Side-chain swaps in a nanobody modelled against a Nitrosopumilus output domain

The target, a Nitrosopumilus output domain-containing protein from Nitrososphaerota, possibly one domain of it: MNLIQLQSSQSVSSNDSRAALVLSIEIVLMRKGGPQYHQVLARLERDYECKIFDCYEHPEFLKSVLQEVYPNDYQRIIDDLIVELDEMATQKEIAEFLNLLR

The starting nanobody: QVQLQESGGGLVQAGDSLRLSCAASGRTSSIYAMGWFRQAPGKEREFVAASGRSSVVTDSVKGRFTISRNNAKNTVYLQMNSLKPEDTAVYYCVALSYSSSGSSNPPSGTVYWGQGTQVTVSS

Folding the sequences together gives this model.
């Protein structure tokens, strides 16, 4: 069934892109420091009722919180995320996500 | 091209420890990060821990769970101490891999998932 195949293909691609992004974001943010990482988690929960895992579907929430917590380091965080993702940063879904963060 | 096999799950009492293992086989030289997600009944899959250039655990398990990696064995471990009933879930291993060189048609990177291992913590 074409619809089932499309859903299956997109679902697998979404979960893969989500895993790559979540793993890379968690690594980069925790490397910056525990206190600010906790601020990101708390603000996402308080302001948007979401976790980093959920921000795959809402990059604007993550952008807003990161710009508040890291006002002077935001661009460096995005650059570090691209480095951590390596080749995966050029995949269509991931590149689109990263463009929304820029 | 990469297969992940989790082990170490089981039924334990609150306060106990468990160590999960995830062994990668196949084209493992291209793996650059490994991690763990978990899914409790009726809940969405959530991030637990990752090991890439550095290691991190999610806030709810900080101080109780530790992730480590043996690159020679292509194995990642999740040490789970002071287990609580709310840690009950299926734990999934995940690996991030570079694309194989010389292949330009498939996506450039690949995510691999294990089949999961059940951890049940009774009170």
């Amino acid at each position: 069934m074409n619809l089932i195949q499309l859903q299956s293909s997109q679902s697998v691609s979404s979960n893969d892109s989500r895993a790559a992004l979540v793993l890379s974001i968690e690594i980069v943010l925790m490397r910056k420091g525990g206190p600010q990482y906790h601020q990101v988690l708390a603000r996402l929960e308080r302001d948007y009722e979401c976790k980093i895992f959920d921000c795959y579907e809402h990059p604007e929430f993550l952008k807003s919180v990161l710009q508040e917590v890291y006002p002077n380091d935001y661009q460096r965080i995005i650059d570090d995320l691209i480095v951590e993702l390596d080749e995966m940063a050029t995949q269509k879904e991931i590149a689109e996500f990263l463009n929304l963060l820029r | 091209q990469v297969q992940l096999q989790e082990s170490g799950g089981g039924l334990v009492q609150a306060g106990d420890s468990l160590r999960l293992s995830c062994a990668a086989s196949g084209r493992t030289s291209s793996i650059y990060a490994m991690g763990w997600f978990r899914q409790a009944p009726g809940k969405e899959r959530e991030f637990v821990a990752a090991s890439g250039r550095s290691s991190v655990v999610t806030d709810s398990v900080k101080g109780r769970f530790t992730i480590s990696r043996n690159n020679a064995k292509n194995t990642v471990y999740l040490q789970m101490n002071s287990l609580k009933p709310e840690d009950t879930a299926v734990y999934y291993c995940v690996a991030l891999s570079y694309s194989s060189s010389g292949s330009s048609n498939p996506p450039s990177g690949t995510v691999y998932w294990g089949q999961g291992t059940q951890v049940t913590v009774s009170s």

The site is largely helical. A nonpolar patch formed by target A19, A20, V22, L23 and I27 meets the nanobody's framework, CDR2 and CDR3. Around it lie target D16, R31, H38 and the acidic stretch from E84 to E87, followed by M88. Numbering runs sequentially along each chain, without an antibody scheme. All structures and binding effects here are computed, not measured. Swaps are always in the binder, and each mutant is made from and compared with the current lead, initially the starting sequence.

The first mutant combines S to N at position 54, V to L at 57 and L to Y at 96, and it underperforms in silico. Binder L96 in CDR3 normally rests against target A20, L23 and M88, while the other two residues only graze the target. Tyrosine may be too bulky for that recess, but the mutant cannot be placed reliably.

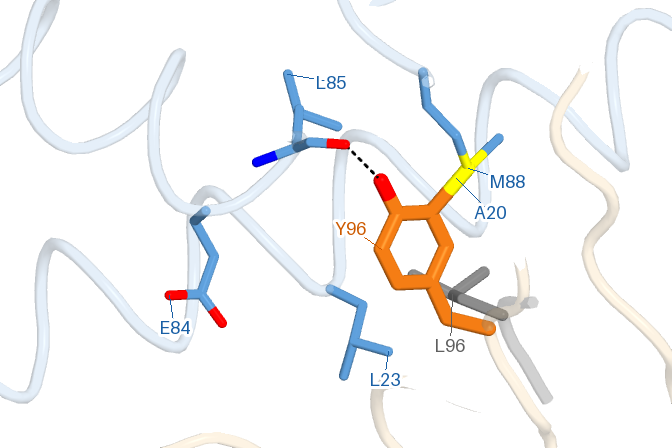
L to Y at position 96 near target A20, L23 and M88, with the old side chain gray, the new one orange and target residues blue. These views use one predicted model apiece and draw its polar contacts as dashes; the discussion ignores those that don't recur across predictions.

Swapping G to F at position 52 and L to V at 96 is predicted to be deleterious. The binding mode is uncertain. Valine may fall short of target A20, L23 and M88, and phenylalanine adds a ring where the CDR2 glycine skims target I27 and E84.

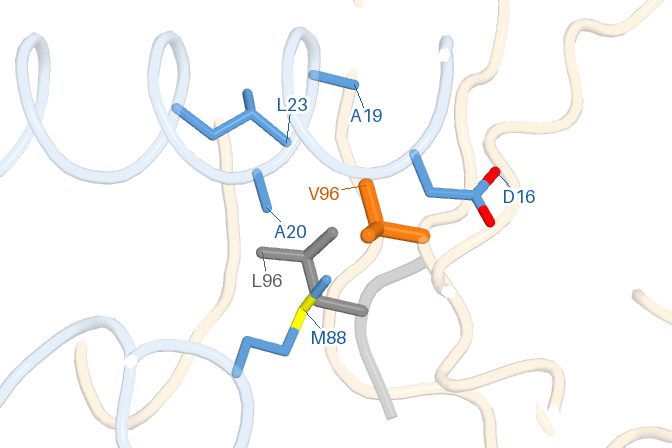
L to V at position 96, with target A20, L23 and M88.

With A to L at position 50 and V to L at 94, the nanobody underperforms in silico. Binder A50 in CDR2 lies against target L23 and I27, and V94 in CDR3 brushes target A19 and L23. No dependable pose emerges, perhaps because two leucines overfill the space around L23.

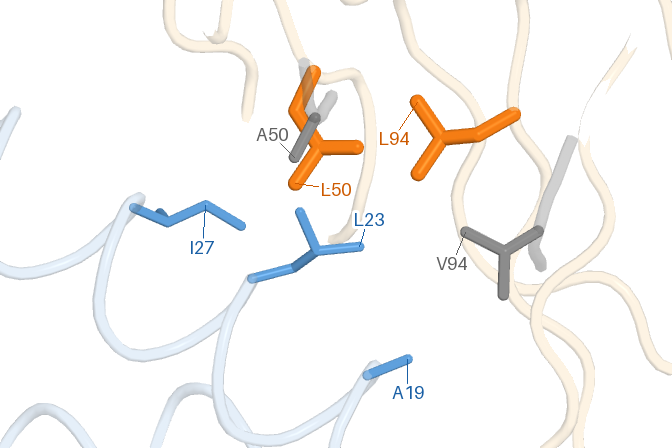
A to L at position 50 and V to L at 94, with target A19, L23 and I27.

G to P at position 35, D to A at 59 and S to G at 108 are together predicted to be deleterious. Alanine cannot make the hydrogen bond from binder D59 to target H38, and proline could distort the backbone near target L23. Binder S108 contributes little contact. Without a trustworthy pose, the cause stays open.

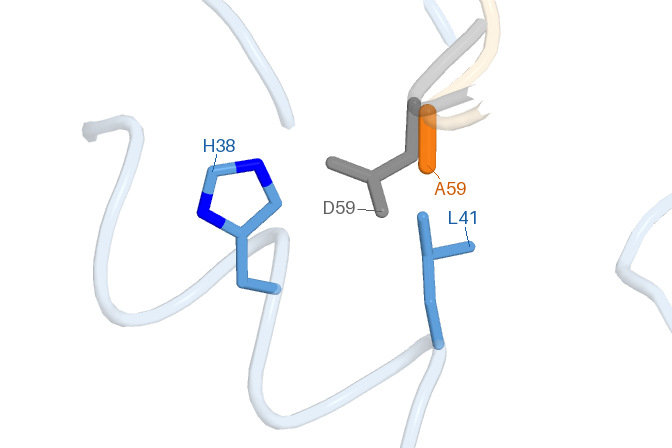
D to A at position 59, overlaid on the earlier design's pose, with target H38 and L41.

A mutant with S to A at position 54, D to N at 59 and T to L at 110 outperforms in silico and becomes the current lead. In CDR2, A54 settles against target R31, which serine only brushed. Binder N59 keeps contact with target L41 but loses the hydrogen bond to H38, and L110 in CDR3 remains marginal to target M88. The closer fit at 54 is a plausible, though unisolated, contributor.

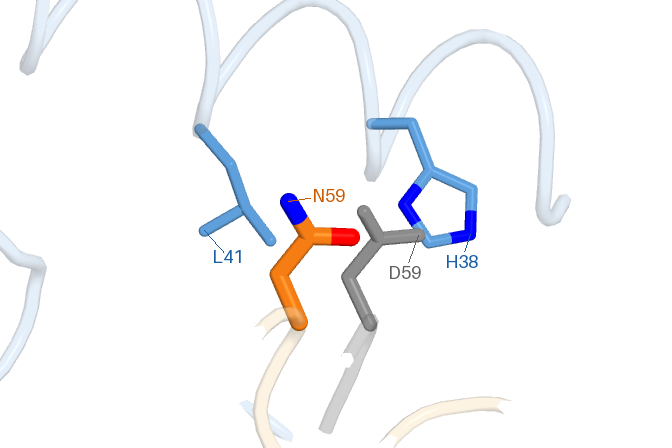
D to N at position 59, with target H38 and L41.

S to G at position 108 with V to L at 111 is predicted to be strongly deleterious. Binder S108 has no lasting contact here, whereas V111 sits against target D16 and M88. The pose becomes unreliable, which could reflect crowding by leucine or a looser CDR3.

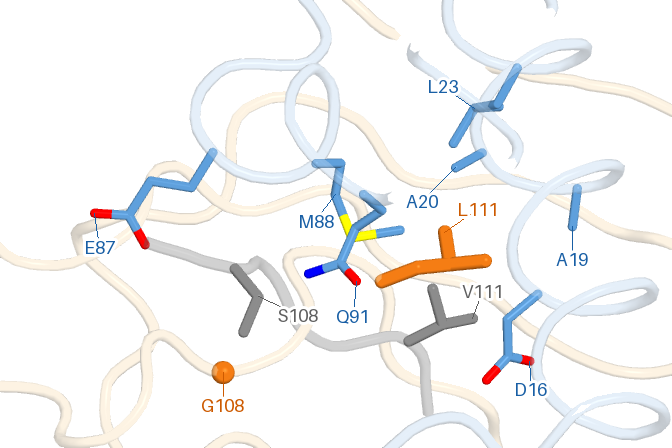
V to L at position 111 and S to G at 108, with target D16, E87 and M88.

Swapping G to Y at position 52, V to Y at 56 and S to D at 99 underperforms badly in silico. Binder V56 already fits against target E26, M30 and Y37, so two new rings may crowd CDR2. Aspartate also brings negative charge to where the backbone of binder S99 bonds to target E87. No clear pose is available to test either idea.

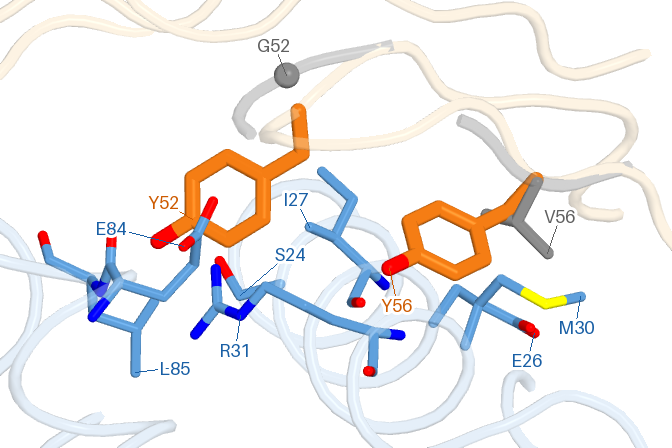
V to Y at position 56 and G to Y at 52, overlaid on the earlier design's pose, with target E26, I27 and M30.

The pairing of P to L at position 106 and G to V at 109 is predicted to be highly deleterious. Neither original residue touches the target consistently, so contacts do not explain why the pose becomes uncertain. CDR3 may need a backbone shape that these swaps disfavor.

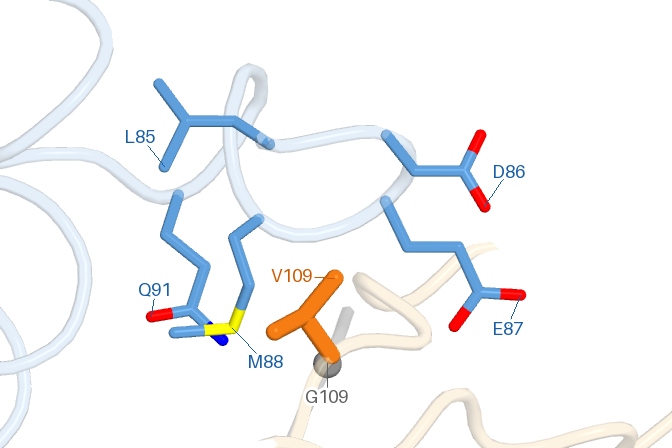
G to V at position 109, overlaid on the earlier design's pose, with target E87, M88 and Q91.

S to T at position 55 with P to G at 106 is predicted to be beneficial, and this mutant takes over as the current lead. Binder T55 grazes target M30 just as serine did, and G106 gains a faint contact with target Q91. These differences explain little, although glycine may let CDR3 settle more easily.

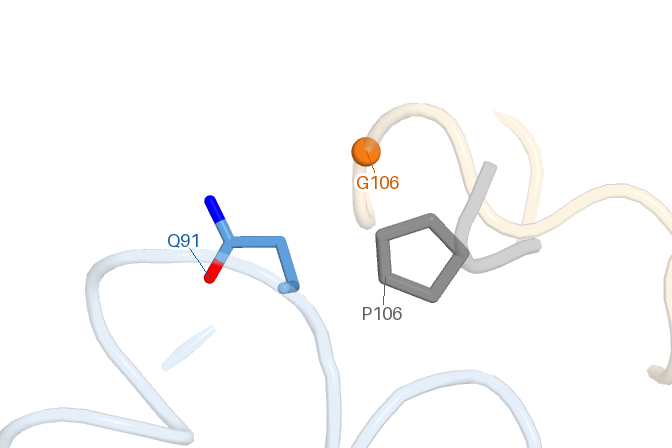
P to G at position 106, with the old binder overlaid on the new pose beside target Q91.

A to S at position 54, S to Q at 103 and P to L at 107 together underperform in silico. Leucine extends the proline's contacts with target D16 and Q91 to S17, M88 and I94, while binder Q103 stays clear of the target. However, binder residues 54 and 53 both lose their close fit against target R31. That loss in CDR2 may outweigh the broader CDR3 contact.

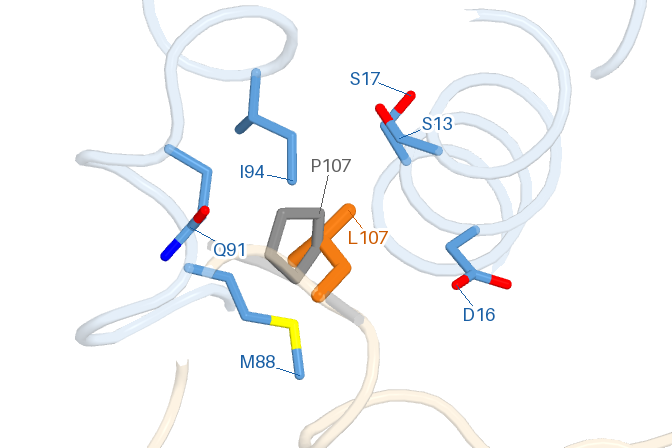
P to L at position 107, with target D16, S17, M88, Q91 and I94.

The predicted effect of S to N at position 99 and S to Y at 104 is deleterious. Binder N99 preserves the backbone hydrogen bond to target E87, and Y104 gives up only the serine's slight contact with that residue. The contacts offer no clear explanation.

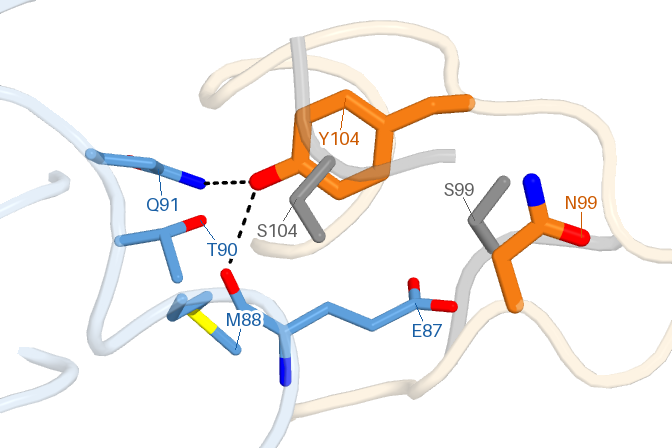
S to N at position 99 and S to Y at 104, with target E87, M88 and Q91.

A mutant carrying Y to M at position 32 and R to V at 53 underperforms by a wide margin in silico. Binder Y32 in CDR1 hydrogen-bonds to the backbone of target L85. Binder R53 forms a salt bridge with target E84 and lies along R31 despite their like charges. Neither replacement can supply those polar bonds, which may be why the placement becomes doubtful.

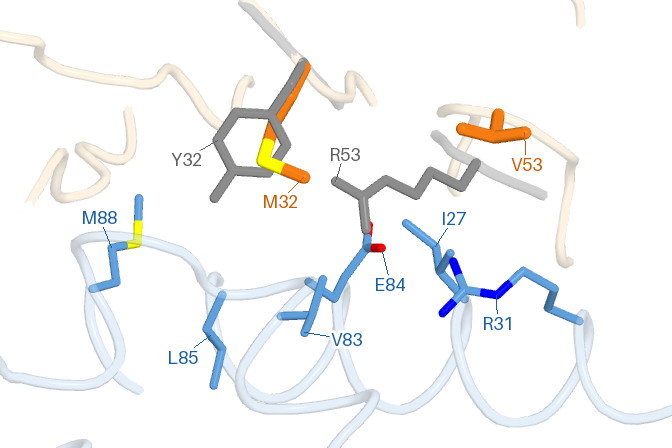
R to V at position 53 and Y to M at 32, overlaid on the earlier design's pose, with target R31, E84 and L85.

S to V at position 51 with S to L at 99 is predicted to be strongly deleterious. Binder residue 51 stays marginal to target I27, but L99 trades the backbone hydrogen bond to target E87 for simple contact. A nonpolar side chain may suit this acidic edge poorly.

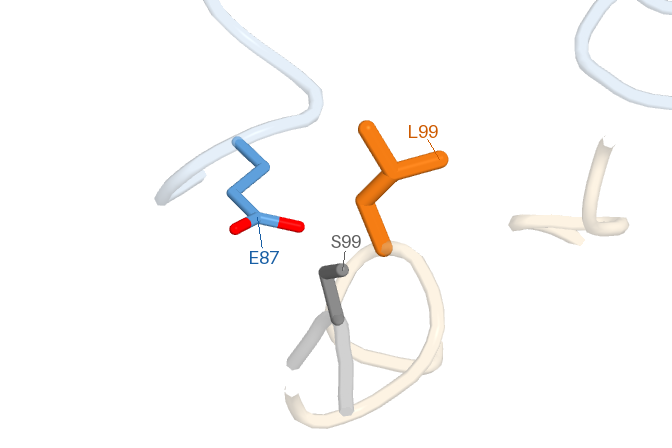
S to L at position 99, with target E87.

Swapping G to R at position 52 and R to T at 53 underperforms severely in silico. Threonine cannot form the salt bridge to target E84, and the mutant has no reliable pose. An arginine one position earlier, beside nonpolar target I27, apparently does not compensate.

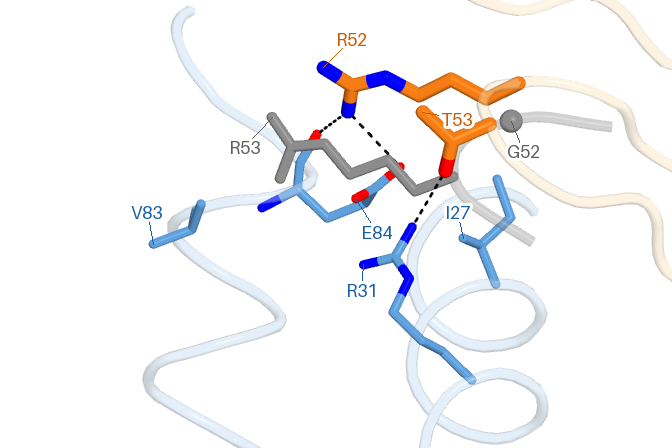
R to T at position 53 and G to R at 52, with target I27, R31 and E84.

For A to I at position 50 with S to L at 108, the prediction is highly deleterious. Binder A50 contacts target I27, and S108 now skims target V12 and D16. Either larger side chain might be hard to accommodate, but the uncertain pose cannot distinguish them.

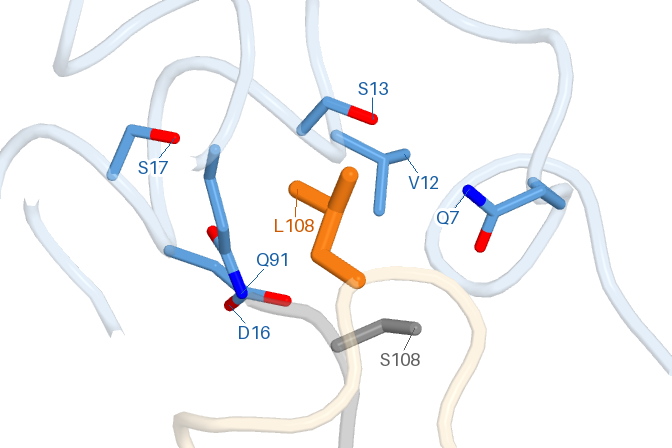
S to L at position 108, with target V12, D16 and Q91.

R to I at position 53, S to H at 103 and G to T at 106 underperform markedly in silico, leaving no credible pose. The CDR3 positions had little or no target contact, though threonine could stiffen the loop. The salt bridge to target E84 is the likelier loss, since every mutant lacking binder R53 fares much worse.

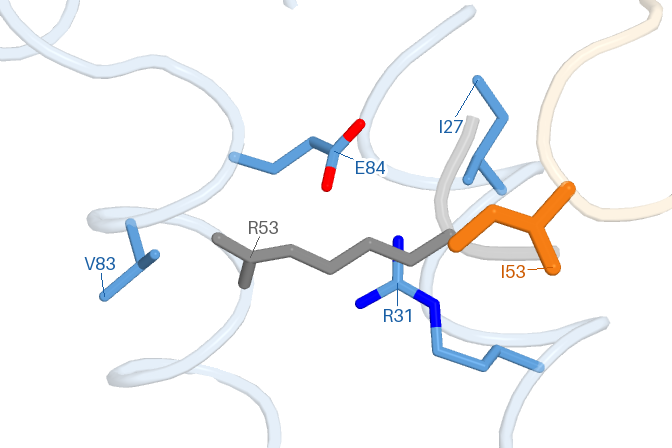
R to I at position 53, with target R31 and E84.

A to V at position 50 with N to E at 59 is predicted to be beneficial, making this the current lead. Binder V50 contacts target L23 as well as I27, and A54 now also meets I27. Binder E59 hydrogen-bonds to target H38 and contacts L41, as N59 had come to do in the preceding lead. Framework E44 no longer lies near the like-charged target D54. Valine may fill a space that leucine and isoleucine overfill, although none was tested alone.

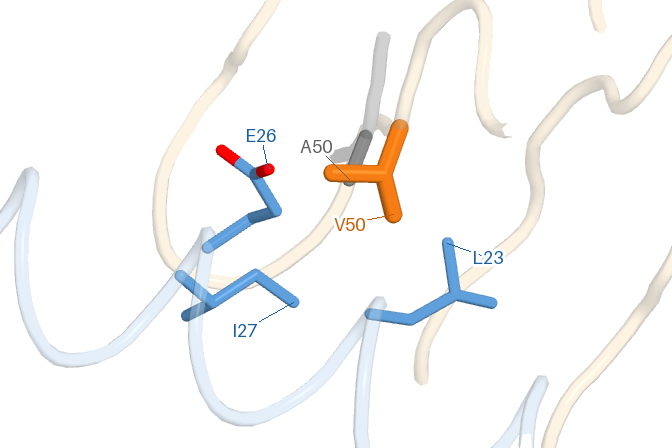
A to V at position 50, with target L23, E26 and I27.

Combining G to A at position 52, V to I at 94 and P to G at 107 underperforms sharply in silico. Binder A52 still grazes target I27 and I94 still contacts target L23, but G107 loses the proline's contact with target Q91. Binder R53 also parts from target R31 and E84, and A54 from I27. Even a methyl group at 52 may displace CDR2, consistent with the other losses involving this glycine.

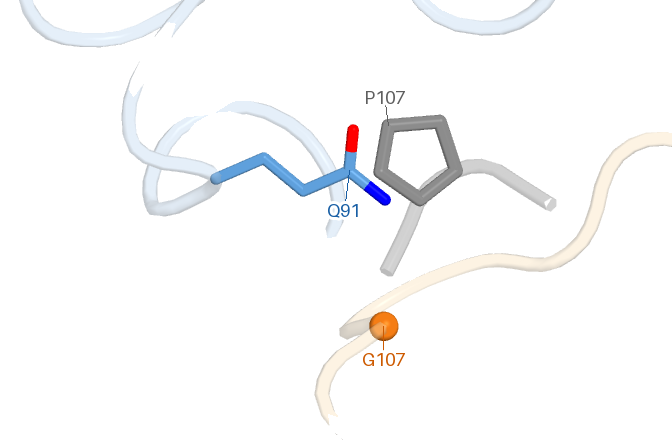
P to G at position 107, with the old binder overlaid on the new pose beside target Q91.

The best design overall carries V50, A54, T55, E59, G106 and L110. It far outperforms the start in silico, and its interface is modelled with confidence.

Its sequence: QVQLQESGGGLVQAGDSLRLSCAASGRTSSIYAMGWFRQAPGKEREFVAVSGRATVVTESVKGRFTISRNNAKNTVYLQMNSLKPEDTAVYYCVALSYSSSGSSNGPSGLVYWGQGTQVTVSS

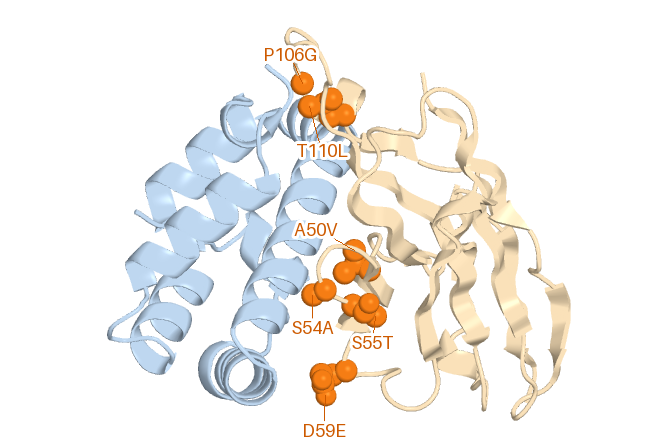
The final complex, with the target pale blue, the binder pale orange and side chains that differ from the start as orange spheres.

The predictions favor a binder that covers target A19, A20, V22, L23 and I27 with closely fitted nonpolar residues: F37, F47, V50, V94 and L96. Binder A54 and V56 extend that cover to target M30, L110 and V111 meet target M88, and P107 meets Q91. At the rim, the favored polar links run from binder R53 to target E84, E59 to H38, the S99 backbone to E87 and W113 to D16, with framework E44 and E46 pairing with target R18 and K51. Because swaps were always combined, individual preferences remain inferences. The predictions argue against adding a side chain at 52, removing the arginine at 53, replacing the serine at 99, or enlarging the residues around target L23 beyond this fit.